Target, 2-keto-3-deoxygluconate permease from Streptococcus: MTSSKINTYHISPTEDYPQFLIELIQSIEWKAGPHLAQRVKDNNLASYDEIIVLTTLDDQLIGFGAYLETDILDKTDYPFGPFVSTIYVTPKYRGQGISYQLINNILHVARKNKCEQLYVVTEHTGLYEKTGFIFQRFVTDIFNRKMRLLKKDL

Starting design, a 72-residue minibinder: MPQDKIVKYGKKLSPAQAKKAAEKAKEFRDPKEVDALADFVYELSGGKLTKAEAKELAEALFLYETFKNKDQ

Predicted complex (target, then binder):
Amino acid sequence: MTSSKINTYHISPTEDYPQFLIELIQSIEWKAGPHLAQRVKDNNLASYDEIIVLTTLDDQLIGFGAYLETDILDKTDYPFGPFVSTIYVTPKYRGQGISYQLINNILHVARKNKCEQLYVVTEHTGLYEKTGFIFQRFVTDIFNRKMRLLKKDL
Amino acid sequence: MPQDKIVKYGKKLSPAQAKKAAEKAKEFRDPKEVDALADFVYELSGGKLTKAEAKELAEALFLYETFKNKDQ
Repeated sequence: MTSSKINTYHISPTEDYPQFLIELIQSIEWKAGPHLAQRVKDNNLASYDEIIVLTTLDDQLIGFGAYLETDILDKTDYPFGPFVSTIYVTPKYRGQGISYQLINNILHVARKNKCEQLYVVTEHTGLYEKTGFIFQRFVTDIFNRKMRLLKKDL
Repeated sequence: MPQDKIVKYGKKLSPAQAKKAAEKAKEFRDPKEVDALADFVYELSGGKLTKAEAKELAEALFLYETFKNKDQ
């Protein structure tokens, strides 16, 4: 689903956006969707936070991903940010490069905001590295789990 | 820290109570349901937790279940 027959939407706290996007994010099977949707509804996002939503032409969800000031790290211990966060691809569209398309959209958002260093906290290997993120170290997240911290200079 | 609260308040509960709280948290999906989880945890605790402590534990359990998987 990388053809010109998809819609790209942006959700940010500083601009209007179609309300149905919140419903799409809220409806996914992964609990992070409803959690992110509630943050948007509660105006609980940093001013430059942004969510990219990809849909079919009839607005069925393909996937979404976020550019967020904070993620699952304690900022006191890890004063890093912003992050690529909450990457989701609808199961039937997986294996088609959608996650790369989401990450590339987030890189564009980061450059628009003059971000110099973009981070990701992840268990995955390979996905983010293919878009130029480089492993930095292991970190301990707010759940005391060992996670990979990657960085991309922009 | 959510994990610190899970450990701190979980230690005030019996193993059976702690297990029931964690299992109940898996049933909730919508963040608006956190208060319902907090009520359940408070009642389950049998006086071992205050309402405030039960809410903190419920919030931490809910958050843990939310981000148990980091990406999908």

All structures and binding outcomes here were computed predictions, not laboratory measurements.

## Candidate 1: F67W

F67, in binder helix 4, packed against target A32, H35, I72 and F143 and had a backbone hydrogen bond to R145. In the modelled complex, the F67W variant bound less favorably than the starting design, which remained the running best. The variant could not be placed reliably on the target, so no contacts explained the loss.

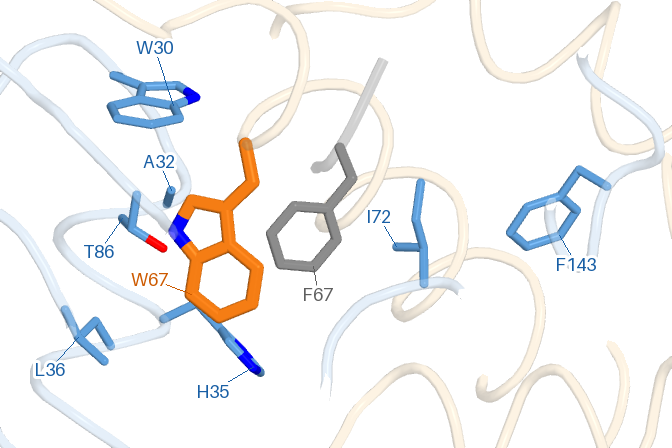
Binder F67W among target W30, A32, H35, I72 and F143, with the old side chain gray, the new one orange and target residues blue. The close-ups each come from a single predicted structure, whose polar contacts are dashed; only those that persist from model to model count as bonds in the text.

## Candidate 2: M1L, Q3R, F67A, D71N

At the binder's N-terminus, M1 touched target D74 and I142, and Q3 contacted I142, F143 and N144. Binder F67 sat as before, while binder D71, in the C-terminal tail, hydrogen-bonded to target T122 and Y128 and lay against H124. Together the mutations seemed to hurt predicted binding, and none was kept. No dependable pose emerged. Removing the ring at 67 or the charge at 71 could have been costly, but neither was isolated here.

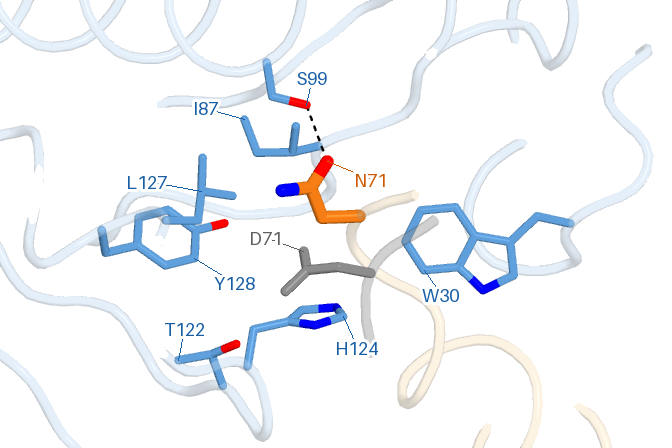
Binder D71N with target W30, I87, T122, H124 and Y128.

## Candidate 3: M1S

The binder's first residue, M1, rested on target D74 and I142. Built from the running best, the M1S variant was predicted to be the stronger binder and took its place. The serine only grazed I142, so new contacts did not explain the gain. A small polar residue may simply have suited the chain end better than a long hydrophobic one.

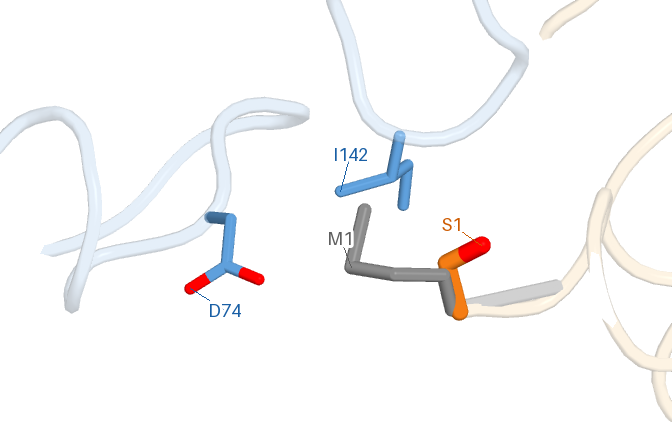
Binder M1S beside target D74 and I142.

## Candidate 4: Q3M, R29H, T66V, F67W

Binder Q3, in helix 1, touched target F143 and N144, and binder loop residue R29 hydrogen-bonded to the backbone of target Q26 and I28. In helix 4, T66 lay against target K31, A32 and H35, and F67 against A32, H35, I72 and F143. Predicted target engagement improved with these mutations, and all four were carried forward.

M3 and V66 kept their predecessors' contacts. H29 retained the bond to target I28 and added packing against E29, K31 and P34, while W67 left target H35 and reached W30 and T86. Broader packing may have helped, though no single mutation could be credited. F67W had lost on its own, so its effect probably depended on the surrounding sequence, or the other mutations outweighed it.

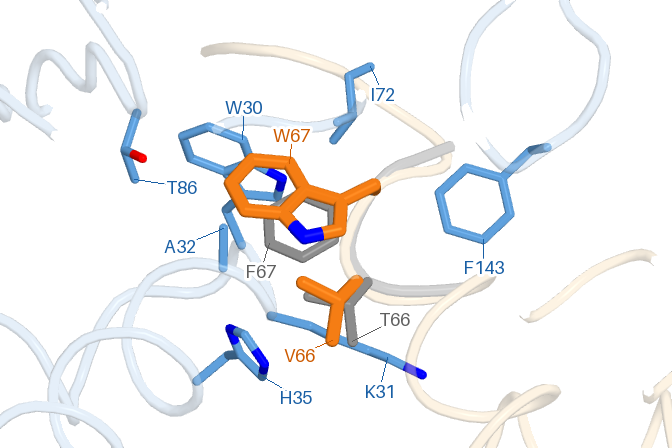
Binder F67W and T66V with target W30, K31, A32, H35, I72, T86 and F143.

## Candidate 5: D71N

In the new running best, binder D71 only rested against target H124. The D71N variant bound far less favorably in the prediction and was dropped. It had no trustworthy placement on the target. Asparagine is about the size of aspartate but neutral, which suggested that the negative charge mattered.

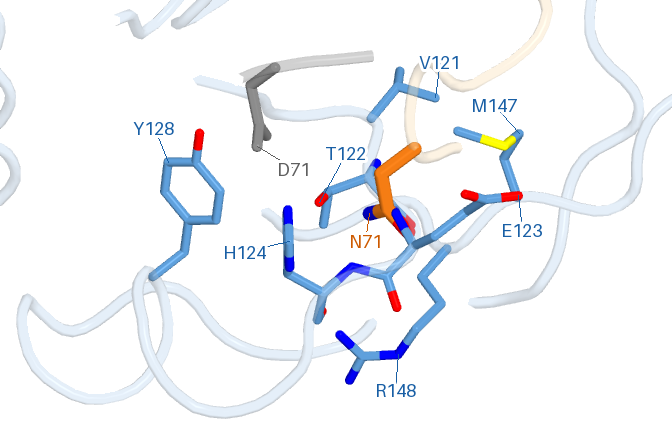
Binder D71N laid onto the earlier design's pose, near target T122, H124 and Y128.

## Candidate 6: D71E

This mutation lengthened the same binder aspartate, next to target H124, by one carbon. It appeared to help computed binding, and the variant became the running best. E71 hydrogen-bonded to target T122 and Y128 and packed against the Y128 ring. The extra reach probably let the carboxylate recover the partners that aspartate had held in the starting design.

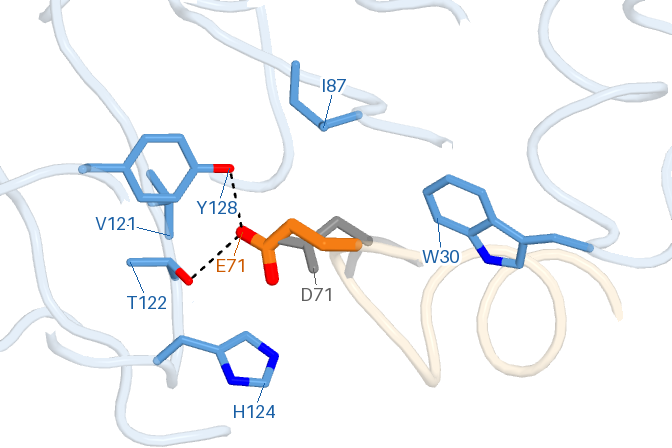
Binder D71E with target W30, T122, H124 and Y128.

## Candidate 7: E65K

E65, in binder helix 4, made only glancing contact with target K31. The E65K variant was predicted to be a much weaker binder than the running best and was set aside. Its pose was uncertain. Reversing the charge may have repelled target K31 or disturbed the binder's own helix, but the contacts could not settle this.

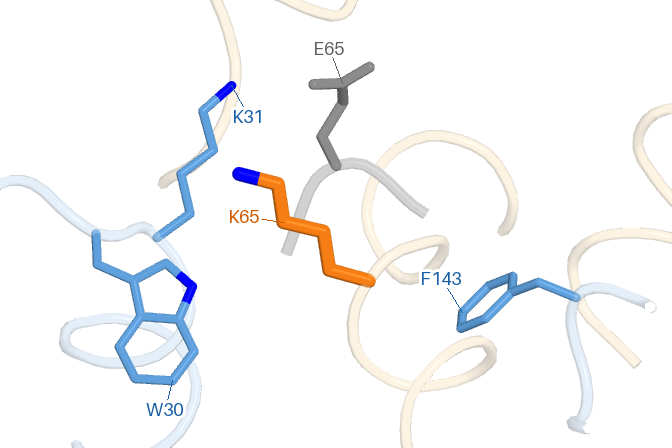
Binder E65K overlaid on the earlier design's pose, with target W30, K31 and F143.

## Candidate 8: S1A, P2R, E71D, Q72E

Binder S1 touched target I142, and P2 touched I142 and F143. In the binder's tail, E71 bonded to target T122 and Y128, while Q72 packed against W30 and Y88 and made backbone hydrogen bonds with I87 and R94. Modelled engagement was sharply reduced, and the running best stood.

A1 and R2 preserved the N-terminal packing, and R2 added a backbone bond to target I142. Binder D71, however, kept only T122, and E72 barely reached the glutamine's former partners. The loosened tail was the likeliest cause, although the mutations were not separated.

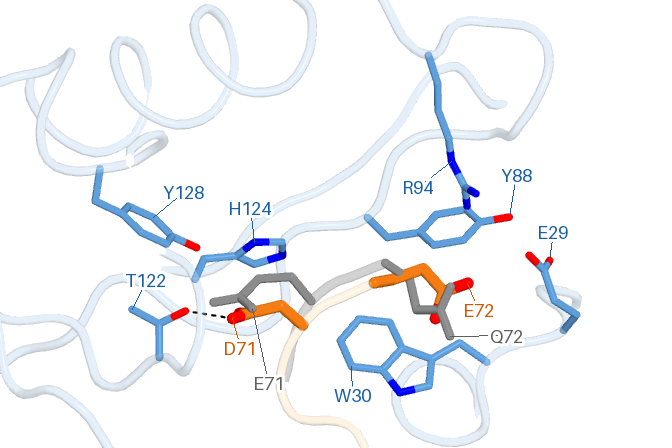
Binder E71D and Q72E with target W30, Y88, R94, T122 and Y128.

## Candidate 9: E71L

Leucine replaced the binder glutamate that bonded to target T122 and Y128. In the computed complex, the variant bound much less favorably than the running best and was discarded. L71 lay against target W30 and Y88 instead, and neighboring binder K70 lost its packing against target I72, V121 and M147. Without a side chain able to hydrogen-bond, the tail apparently shifted.

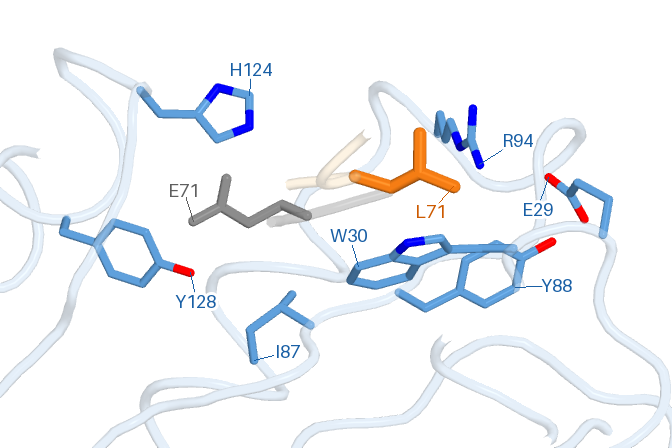
Binder E71L with target W30, Y88, H124 and Y128.

## Candidate 10: V66A

V66, in binder helix 4, sat against target K31, A32 and H35, with a backbone hydrogen bond to W30. V66A seemed to hurt predicted binding badly, so valine stayed. Alanine kept the W30, K31 and H35 contacts but exchanged packing against A32 for a backbone bond, and binder P31 lost touch with target H35. These changes were modest for so large a loss, but the site may have needed the bulk that valine and threonine share.

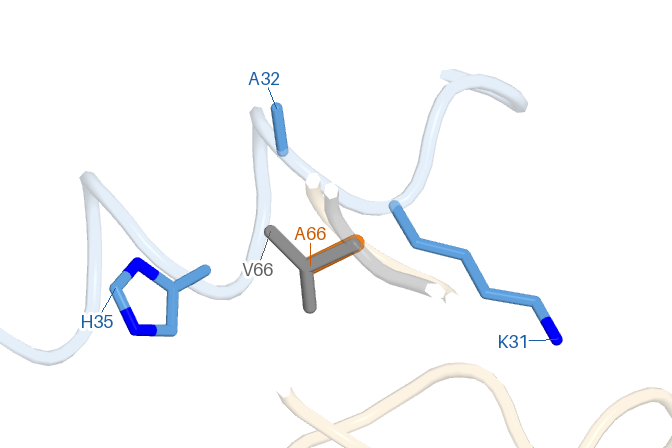
Binder V66A with target K31, A32 and H35.

## Candidate 11: M3A, N69S

Binder M3 packed against target F143 and N144 and bonded backbone to backbone with I142. N69, in the binder's tail, had a backbone hydrogen bond to target W30. The double variant was predicted to be the stronger binder and became the running best.

A3 kept the I142 bond and F143 contact, while S69 only brushed W30. Nearby in the binder, K70 gained packing against target T122, Q72 gained a backbone bond with target V89, and K68 lost its bond to target R145. The smaller residues may have let the tail settle better, though their separate contributions were unknown.

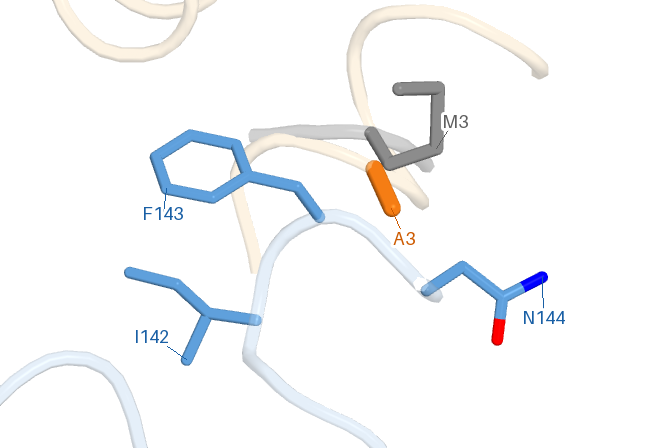
Binder M3A with target I142, F143 and N144.

## Candidate 12: E71K

This mutation reversed the charge of binder E71, the partner of target T122 and Y128. Predicted engagement fell far below that of the running best, and glutamate was retained. K71 lay against target W30, close to the likewise positive R94. Binder K68 regained its bond to target R145, but K70 lost packing against V121, T122 and M147. As with leucine, removing the carboxylate seemed to displace the tail, and repulsion may have added to the cost.

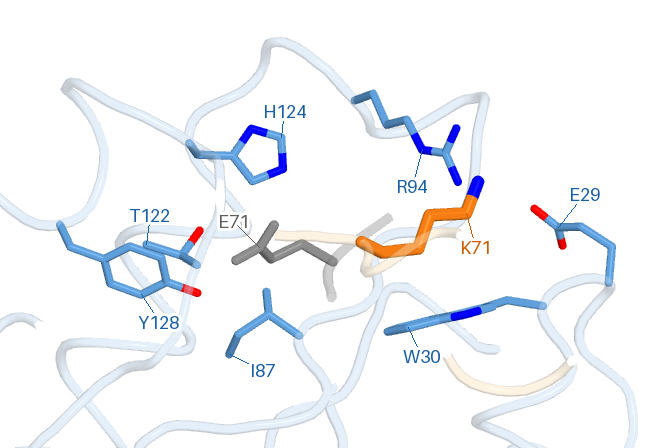
Binder E71K with target W30, R94, T122 and Y128.

## Candidate 13: D30S, A60V, V66M, K68F

Of these binder residues, only V66 was closely engaged, against target K31, A32 and H35. Loop residue D30 skimmed target Q26, P34 and Q38, A60 in helix 4 grazed F143, and K68 in the tail lightly touched E123 and R145. The variant was modelled as binding far less favorably than the running best and was not kept. No reliable pose was found. Methionine might have crowded the valine site, but any of the mutations could have contributed.

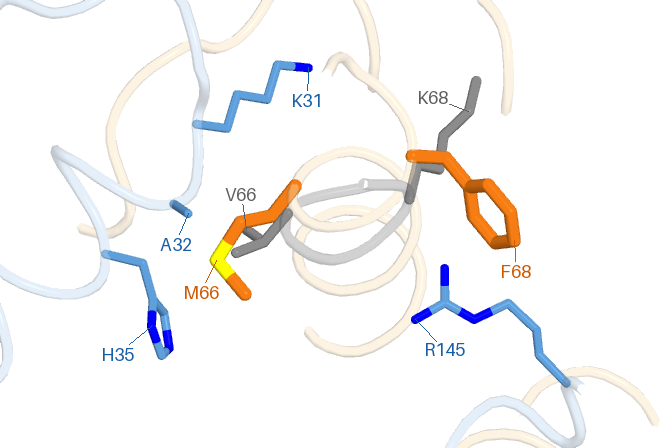
Binder V66M and K68F with target K31, A32, H35 and R145.

## Candidate 14: L63V

L63, in binder helix 4, bridged target H35 and F143. L63V appeared very damaging to computed binding, and leucine stayed. Valine still touched F143 but no longer reached H35, and binder K70 lost packing against target V121 and M147. Leucine's length probably helped seat the helix and the tail beyond it. Valine's lower helix propensity may also have counted.

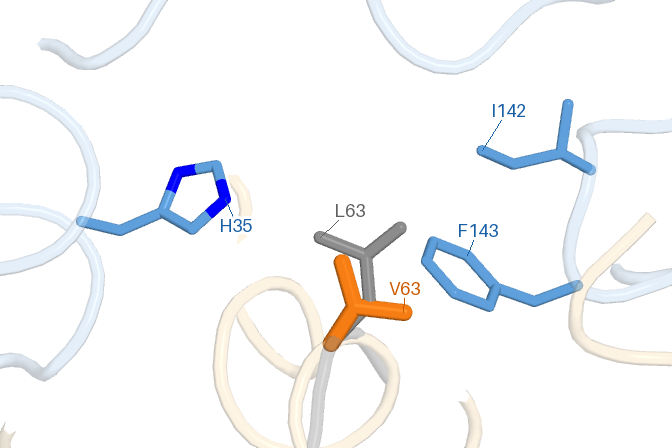
Binder L63V with target H35, I142 and F143.

## Candidate 15: F28Y, D30E, L63R, K68E

Binder loop residue F28 had a backbone hydrogen bond to target K31, and L63 spanned target H35 and F143. Binder D30 and K68 lay at the fringe of the interface. The variant was expected to be a far weaker binder than the running best and was rejected. Its position on the target was unresolved. A charge at the hydrophobic 63 site was a plausible cause, given that site's sensitivity to valine, but was not tested alone.

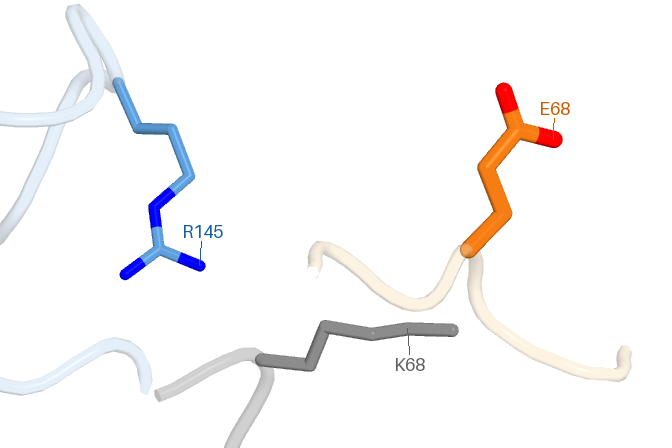
Binder K68E laid onto the earlier design's pose, beside target R145.

## Candidate 16: D30Y, E65N

Binder D30 lightly touched target Q26, P34 and Q38, and binder E65 just reached target K31. Computed engagement was greatly reduced, leaving the running best unchanged. There was no credible pose from which to read contacts. Each mutation removed a negative charge, so, as with E65K, electrostatics may have mattered more than direct contact.

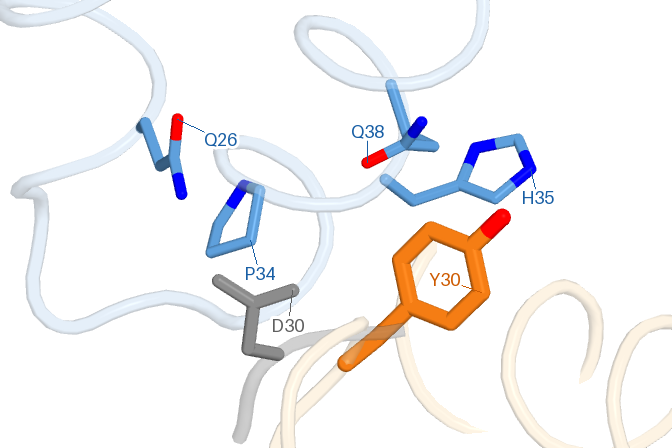
Binder D30Y with target Q26, P34, H35 and Q38.

## The final design

The overall best was candidate 11, predicted to bind far better than the starting design, with a confidently modelled interface. It differed from the start by M1S, Q3A, R29H, T66V, F67W, N69S and D71E.

Final sequence: SPADKIVKYGKKLSPAQAKKAAEKAKEFHDPKEVDALADFVYELSGGKLTKAEAKELAEALFLYEVWKSKEQ

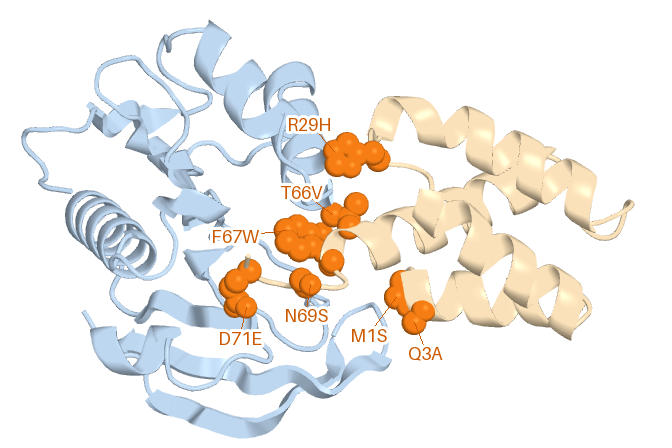
The whole final complex, with the target pale blue, the binder pale orange and side chains that differ from the start as orange spheres.

## What this target wants from a binder

The predictions favored a closely fitted hydrophobic face on binder helix 4. Leucine at 63 spanned target H35 and F143, tyrosine at 64 met F143, and valine at 66 lay against K31, A32 and H35. Position 67 held an aromatic ring between target A32, I72 and F143, with tryptophan favored only alongside other mutations.

In the binder's tail, the clearest preference was for glutamate at 71, which combined a negative charge with the reach to bond to target T122 and Y128. Beside it, binder K70 formed a salt bridge with target D71 and packed against I72, V121, T122 and M147. Binder Q72 lay against target W30 and Y88 and paired its backbone with I87 and V89. Neither neighbor was mutated alone.

Elsewhere, small residues sufficed at binder positions 1, 3 and 69. Binder P2 and A3 covered target I142 and F143, and binder H29 and P31 met the surface around target P34.

The predictions disfavored shortening the side chain at 63 or 66, placing a neutral or positive residue at 71, and reversing the charge at 65, even though that glutamate hardly touched the target.